# Fitting a minibinder to a DUF7079 domain

The surface covered by this 64-residue minibinder belongs to a DUF7079 domain-containing protein from Pandoraea. It consists of helices bearing aromatic and aliphatic side chains, bordered by loops with exposed backbone groups. The binder meets it with two helices and the loop between them. All structures and binding effects described here are computed, and none has been measured.

Target sequence: MTDSARRNCWITLSDLFVDNVVDVRRVAFQLVRHCQPMTDEDIRRAFFYEVAPVLGAQTLSPAPLVWTEFDSDGVIEDVTARIQRRALSPFFHMRCLIGDFACRLWFASIWKDVAKAVAEERSSSQTGAMNAP

Starting binder sequence: MSILEFFMLIAEYFIERLKLNPDGKGVNINLARQLFKALSEMKDEFSEEQQKTFDEFEELLKKQ

Structure prediction before any mutation:
Amino acid sequence: MTDSARRNCWITLSDLFVDNVVDVRRVAFQLVRHCQPMTDEDIRRAFFYEVAPVLGAQTLSPAPLVWTEFDSDGVIEDVTARIQRRALSPFFHMRCLIGDFACRLWFASIWKDVAKAVAEERSSSQTGAMNAP
Amino acid sequence: MSILEFFMLIAEYFIERLKLNPDGKGVNINLARQLFKALSEMKDEFSEEQQKTFDEFEELLKKQ
Repeated sequence: MTDSARRNCWITLSDLFVDNVVDVRRVAFQLVRHCQPMTDEDIRRAFFYEVAPVLGAQTLSPAPLVWTEFDSDGVIEDVTARIQRRALSPFFHMRCLIGDFACRLWFASIWKDVAKAVAEERSSSQTGAMNAP
Repeated sequence: MSILEFFMLIAEYFIERLKLNPDGKGVNINLARQLFKALSEMKDEFSEEQQKTFDEFEELLKKQ
């Protein structure tokens, strides 16, 4: 798994948190194509523990920024900052565990949709490649 | 504070925002719907007050 694949994963997953029509099938297509060699479990961990706690929390601020699209460099910066702060601060780490648990419950439904779409995309891509005339 | 109580505070936040913005402008409807689905899984734990909050949240989301 490369740093580039992980960053592409973060950017792609950010589309699940916008105030817009979320196209889960398009997100799944882009995850499969642009996040290799990340496994489905790698992507799931990035979703719940890296992206959701950052972007989910931002929509609850008293002056919420309602995004139709997130800036890619901003997503990378904010996710990286949280990972680094978590590693450096035991207090922040404990706070992150609470946020992680909340995110796993809050976003369980959309993750199930994404995971299903990713599995379908991987199967369709494999079948198409093998069965195409 | 329990995770249910926390989610109900967030639901009340969304309810108030939707009352102020009935067209949904300035409210992340996508994230509000995800919270509603999460709350739906916890119905067995609702107090009478939490059930009323949940029902109001549902009604406001239906208008979107």

Each candidate changes binder residues in the template, the best design so far, and is compared with it. Changes come in pairs, so an outcome belongs to the pair.

## The patch around target W106

The first candidate combines I10V and L35T. Binder I10 rests on target L60 and W106, and binder L35 meets W106 from the second helix. Versus the template, this variant is predicted to be by far the weaker binder, and it cannot be placed reliably on the target. Both replacements are smaller and threonine is polar, so the tryptophan probably loses part of its hydrophobic cover.

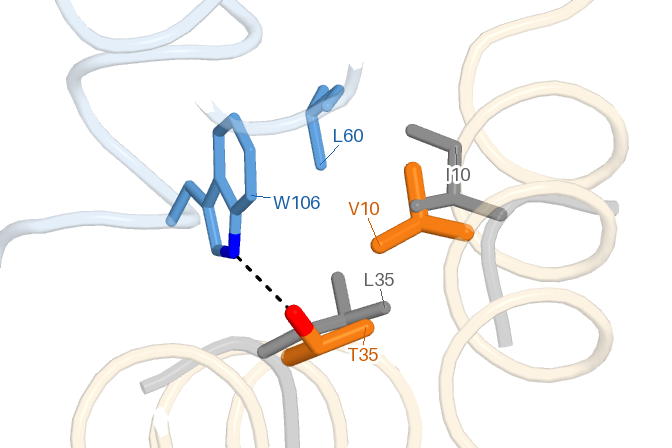
I10V and L35T beside target L60 and W106, with old side chains in gray, new ones in orange and target residues in blue. Each close-up shows one of several predicted models, with close polar atoms joined by dashes; only those that persist from model to model count as bonds in the text.

Next come I3E and F7A. Binder I3 lies against target F101, A102 and L105, while binder F7 covers A102, L105 and W106. Taken together, the changes may well make binding much looser, as the prediction finds no dependable docking position. Glutamate brings charge to an oily surface and alanine removes a whole ring, and either could explain the loss.

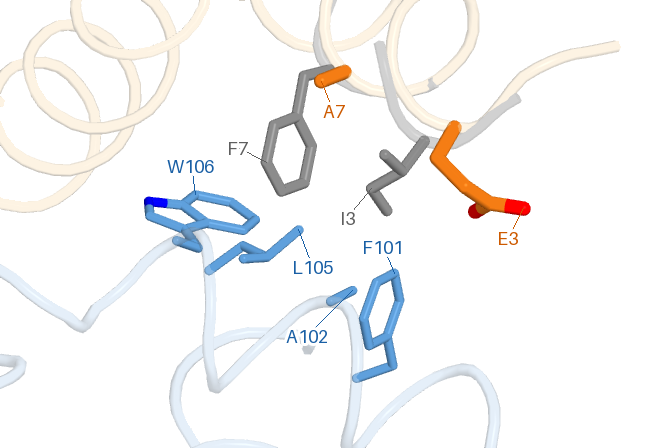
I3E and F7A, laid onto the template's pose, with target F101, A102, L105 and W106.

## The connecting loop and the flanking helices

V27F and N30T alter the loop and the start of the second helix. Binder V27 only grazes target D19 and V66, whereas binder N30 hydrogen-bonds to the backbone of target L16 and V18. The predicted outcome is a large loss of binding, with the arrangement of the complex left uncertain. Threonine may be too short to reproduce the amide's bonds, and phenylalanine may crowd the loop.

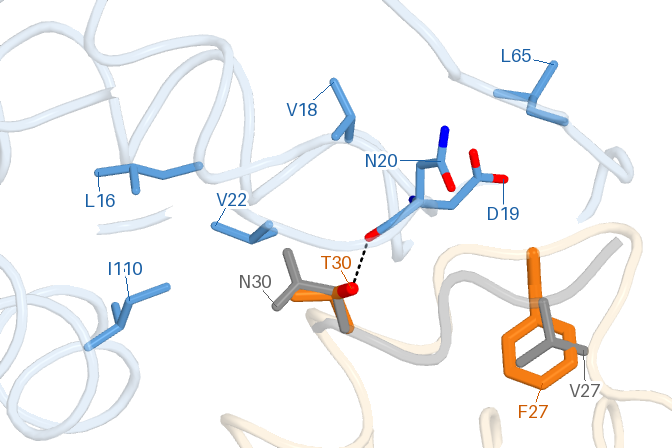
V27F and N30T near target L16, V18, D19 and N20.

In the F14E and V27I candidate, both original residues make only glancing contact, binder F14 with target W106 and binder V27 with target D19 and V66. It seems from the modelling that the pair, placed in the template, is strongly unfavorable to binding. No clear pose emerges. Such faint contacts do not explain the result, though a charge at position 14 might disturb the binder's own packing.

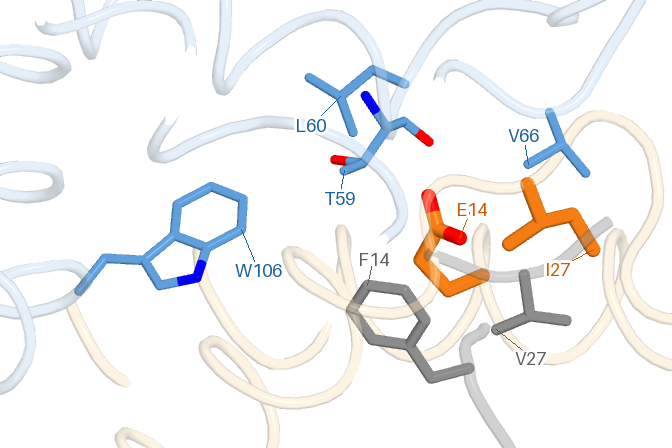
F14E and V27I with target T59, L60, V66 and W106.

Y13I is paired with L35G. Binder Y13 leans on target L60, and binder L35 on target W106. Against the template, this is expected to be a much weaker binder, and its position on the target is unresolved. Glycine both removes the side chain facing W106 and tends to destabilize helices, making it the likelier culprit, although the pair cannot establish that.

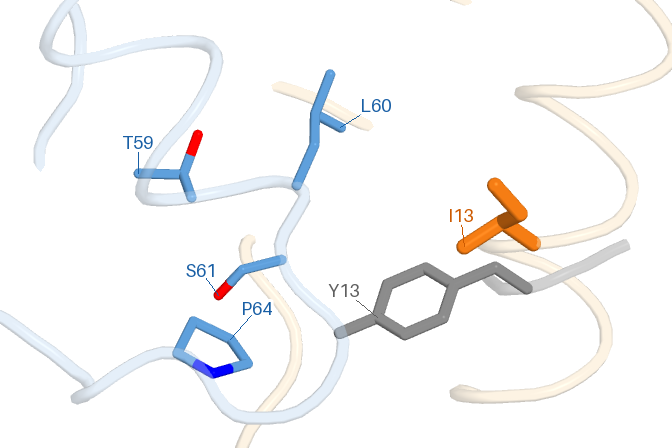
Y13I near target T59, L60, S61 and P64.

The following candidate carries F14Y and N28V. Binder F14 brushes target W106, while binder N28 hydrogen-bonds to the backbone of target F17 and sits against D19. The variant may well bind far less tightly than the template, since the modelled complex has no trustworthy geometry. Valine cannot make the side-chain hydrogen bond, and tyrosine may put a hydroxyl in nonpolar surroundings.

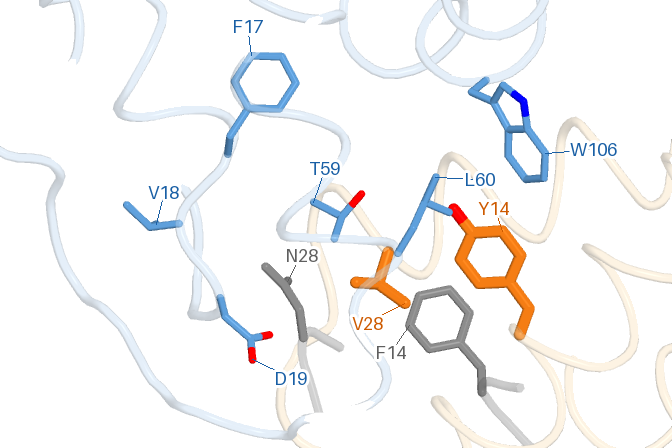
F14Y and N28V with target F17, V18, D19, L60 and W106.

I10P and F14M fall one turn apart in the first helix, where binder I10 contacts target L60 and W106 and binder F14 just reaches W106. The computed outcome is a steep drop in binding, without a credible bound arrangement. Proline lacks the backbone NH that a helix needs, so it plausibly distorts this stretch whatever methionine contributes.

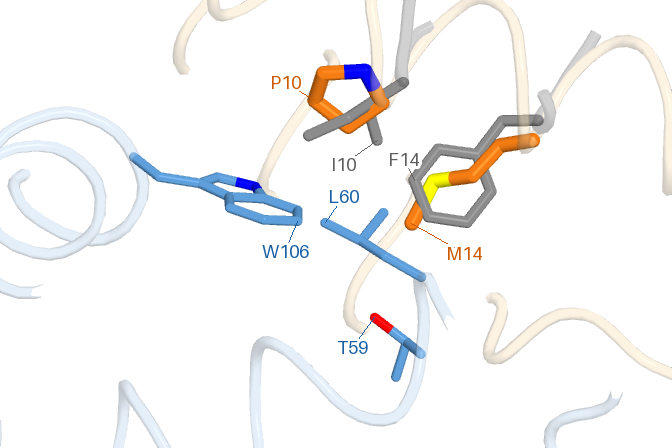
I10P and F14M beside target T59, L60 and W106.

I10V returns, now with Q34K. Binder I10 touches target L60 and W106, and binder Q34 lies on target F107 and I110 while hydrogen-bonding to the I110 backbone. In the prediction, the combination appears highly unfavorable to binding, and the binder cannot be docked with assurance. Lysine may be a poor neighbor for these nonpolar residues. However, both candidates containing I10V fare badly, so the shortened side chain is also suspect.

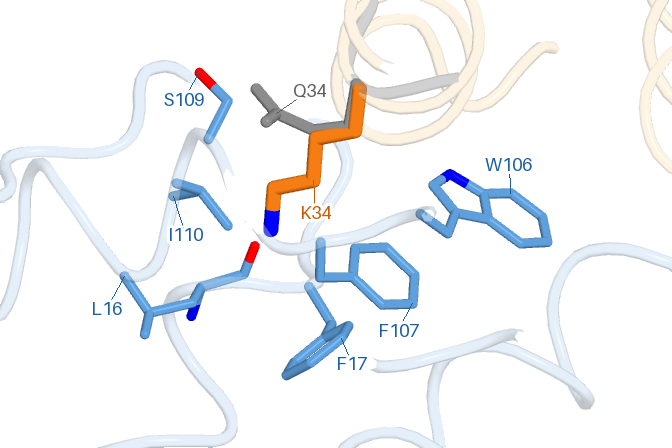
Q34K, laid onto the template's pose, near target W106, F107, S109 and I110.

F7W and R17Q change separate parts of the first helix. Binder F7 spans target A102, L105 and W106, and binder R17 reaches target P64. Versus the template, the variant is probably much the weaker binder, with no well-defined pose in the model. Tryptophan could be too large for the space phenylalanine fills, while glutamine gives up arginine's reach and charge.

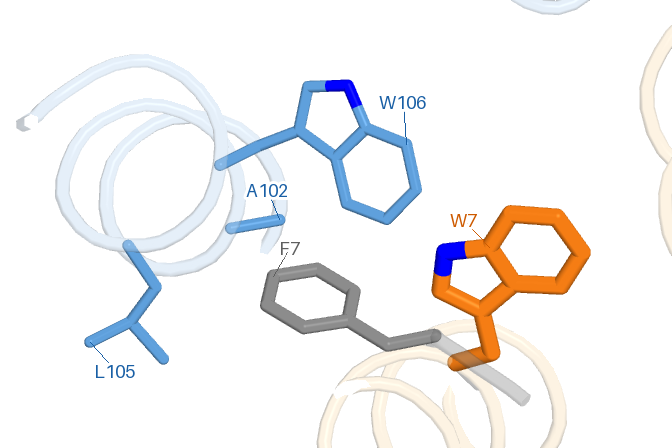
F7W against target A102, L105 and W106.

## The face around target F107 and its neighbors

The next changes are L20K and Q34N. Binder L20 has no lasting contact with the target, while binder Q34 meets target F107 and I110 and bonds to the I110 backbone. Taken as a whole, this variant is predicted to bind more tightly than the template, and both changes are carried forward.

Binder K20 also stays clear of the target. Binder N34 still lies on F107 and I110 but drops the hydrogen bond. Binder N30 exchanges its bond to the backbone of target L16 for one to target N20, and the bond from binder I29's backbone to target D19 disappears. These contacts do not account for the gain. Perhaps the shorter amide lets the helix settle differently, or lysine suits a position away from the interface better than leucine does.

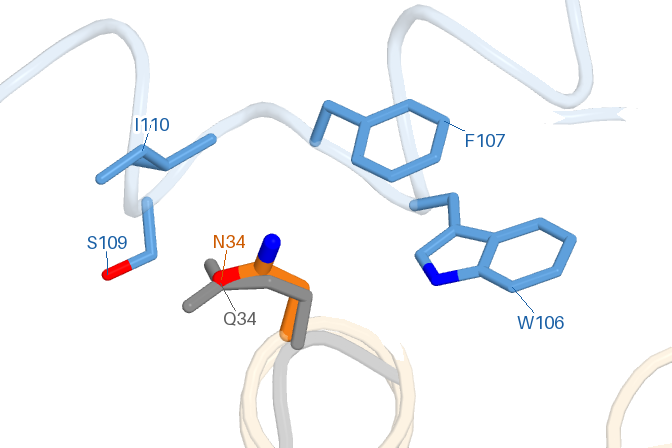
Q34N with target W106, F107, S109 and I110.

L31M and A38R enter this updated template. Binder L31 nestles against target F17, T59 and F107, with its backbone hydrogen-bonded to W106, and binder A38 also touches W106. The expected outcome is a major loss of binding, leaving the pose in doubt. Methionine resembles leucine in size and character, so the more likely problem is a long, charged arginine where only a methyl group sat.

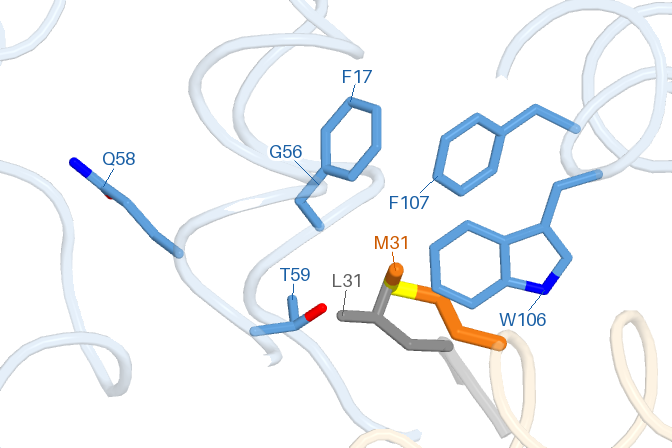
L31M among target F17, G56, T59, W106 and F107.

F7H and A38K affect two neighbors of target W106, with binder F7 also covering target A102 and L105. Placed in the template, the pair seems very unfavorable to predicted binding, and no convincing complex results. Histidine is a smaller, more polar ring, and lysine adds bulk and charge. Both probably sit badly on this hydrophobic patch.

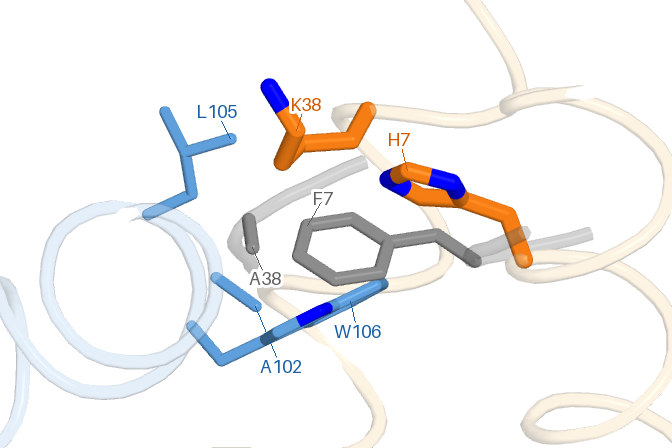
F7H and A38K near target A102, L105 and W106.

Y13I and L31M are now tried together. In this template, binder Y13 rests on target P64, and binder L31 contacts target F17, T59 and F107, with its backbone bond to W106. Versus the template, the variant is predicted to be the stronger binder, and it becomes the new template.

Binder M31 preserves the leucine's contacts, while binder I13 has no persistent contact with the target. Binder R17 gains a hydrogen bond to the backbone of target L60, and binder F14 loses touch with target T59. Removing the tyrosine ring may give the arginine room, or flexible methionine may fit its site more easily. Both changes appeared in earlier losing pairs, which points to their partners, L35G and A38R, as the trouble. The inference is firmer for A38R, which was tested on the same template as this pair.

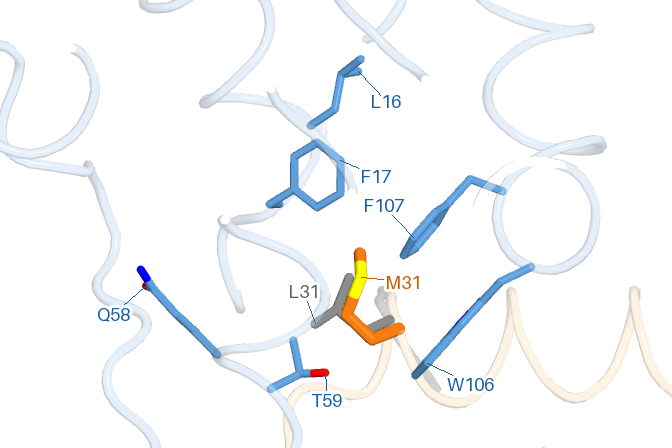
L31M with target L16, F17, T59, W106 and F107.

## The rim of the interface

I3T and F7E replace the binder residues that together cover target F101, A102, L105 and W106. The variant may well bind much less tightly than the template, and the computation cannot settle on a pose. As with I3E and F7A, the likely cause is a loss of nonpolar cover, made worse by a carboxylate facing hydrophobic side chains.

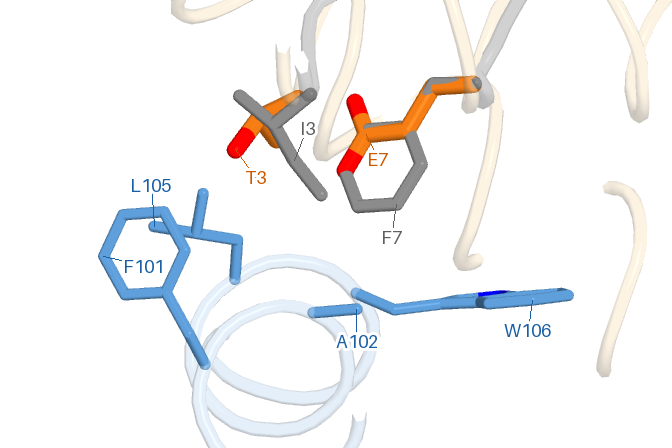
I3T and F7E, laid onto the template's pose, with target F101, A102, L105 and W106.

Another candidate introduces N28I and A38I. Binder N28 bonds to the backbone of target F17 and contacts D19, while binder A38 abuts target W106. The predicted outcome is a sharp loss of binding, with no secure placement. Isoleucine cannot supply the hydrogen bond at 28 and may be too bulky at 38. Size would be a common explanation for all three replacements of that alanine, although none is tested alone.

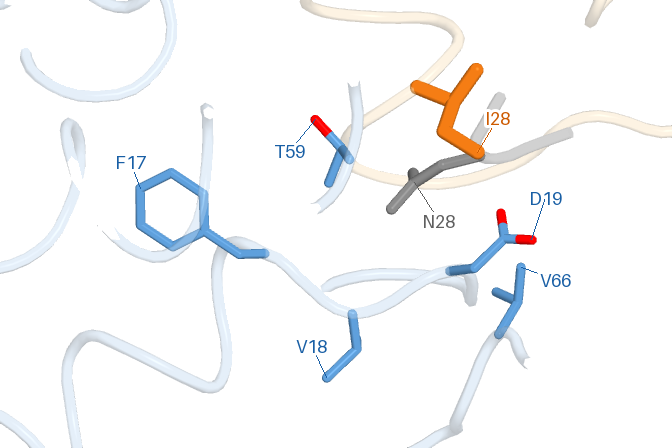
N28I near target F17, V18, D19, T59 and V66.

I3M and G26Y lie far apart. Binder I3 sits on target F101, A102 and L105, and binder G26, in the loop, scarcely reaches target P64. In the modelling, this pair appears favorable to binding, and both changes join the template.

Binder M3 keeps the same partners, and binder Y26 lies against target P62 and P64. Elsewhere, binder F14 picks up target L60, R17 picks up P62 and M31 picks up G56, while binder I10 releases target L60 and M31 releases F17. Aromatic rings stack well on prolines, so the tyrosine is a plausible source of the gain, though methionine may contribute too.

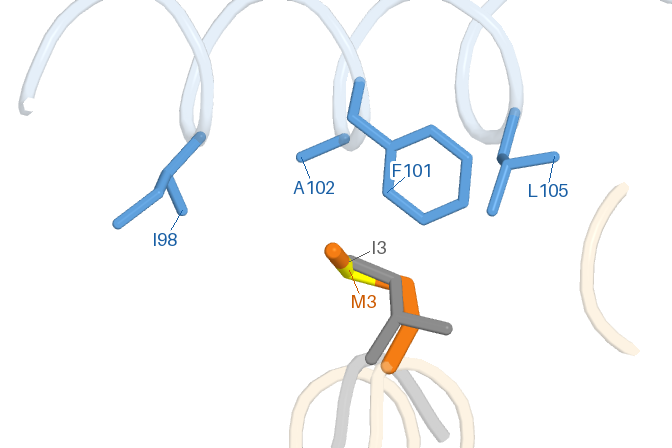
I3M against target I98, F101, A102 and L105.

F7W is tested again, this time with K37R. Binder F7 contacts target A102, L105 and W106, and binder K37 lies against target S109. Compared with the template, this is expected to be a far weaker binder, whose position remains undetermined. K37R conserves charge and F7W has now appeared in two losing pairs, suggesting that the larger ring does not fit.

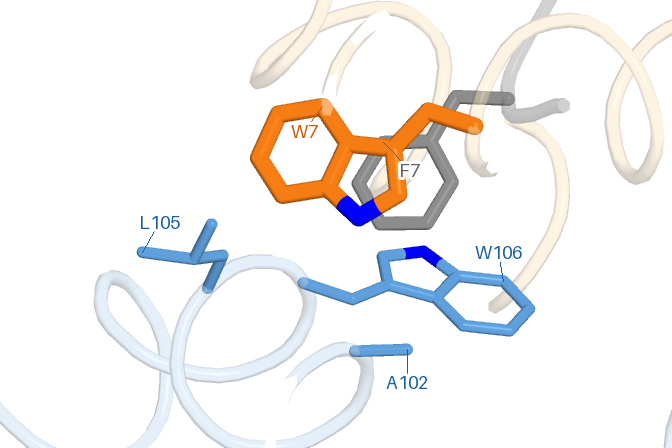
F7W beside target A102, L105 and W106.

K25W and L35Y add aromatic rings to the loop and second helix. Binder K25 skims target P64 and W67, while binder L35 presses on target W106. Together they may well weaken binding greatly, as the prediction yields no believable docking. Tyrosine may be too bulky or polar for the leucine's place, and tryptophan may disrupt the loop.

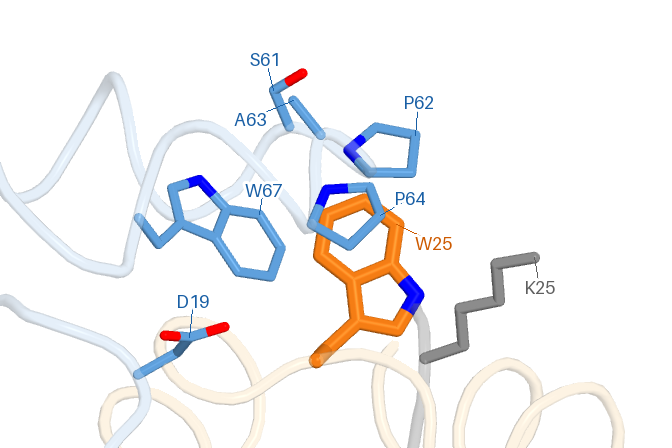
K25W, laid onto the template's pose, near target S61, P62, P64 and W67.

## What this target wants from a binder

The best design carries I3M, Y13I, L20K, G26Y, L31M and Q34N. It is predicted to bind far better than the starting design, with a confidently modelled interface.

Final binder sequence: MSMLEFFMLIAEIFIERLKKNPDGKYVNINMARNLFKALSEMKDEFSEEQQKTFDEFEELLKKQ

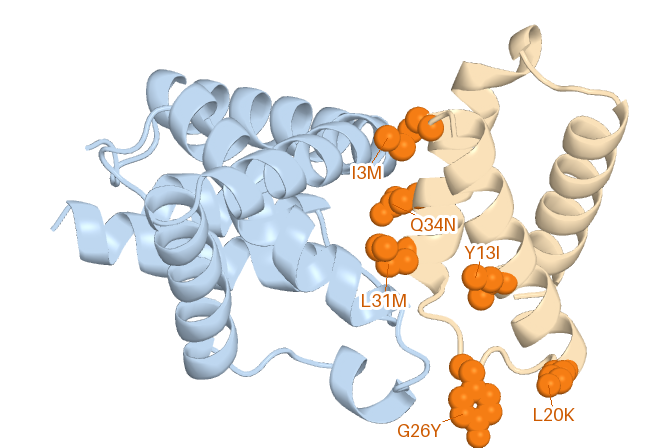
The final complex, with the target in pale blue, the binder in pale orange and side chains that differ from the start as orange spheres.

The predictions favor a closely fitted hydrophobic surround for target W106, made by binder F7, I10, F14, M31, L35 and A38. Phenylalanine at 7 and 14, isoleucine at 10, leucine at 35 and alanine at 38 are best retained, since every pair that alters one loses heavily. Position 3 suits a nonpolar side chain, methionine or isoleucine, over target F101, A102 and L105. Position 31 accepts leucine or methionine against target T59 and F107.

Around that center, the models favor polar groups that reach the target's backbone: binder N28 to target F17, binder N30 to target V18 and N20, and binder R17 to target L60. The preferred design also sets an aromatic ring at 26 on target P62 and P64, a short amide at 34 beside target F107 and I110, and lysine at 37 against target S109.

With the caution that no change is tested singly, the predictions argue against charge on the hydrophobic patch, larger side chains at 7 or 38, smaller ones at 10 or 35, proline or glycine substitutions within the contacting helices, and loss of the asparagines at 28 and 30.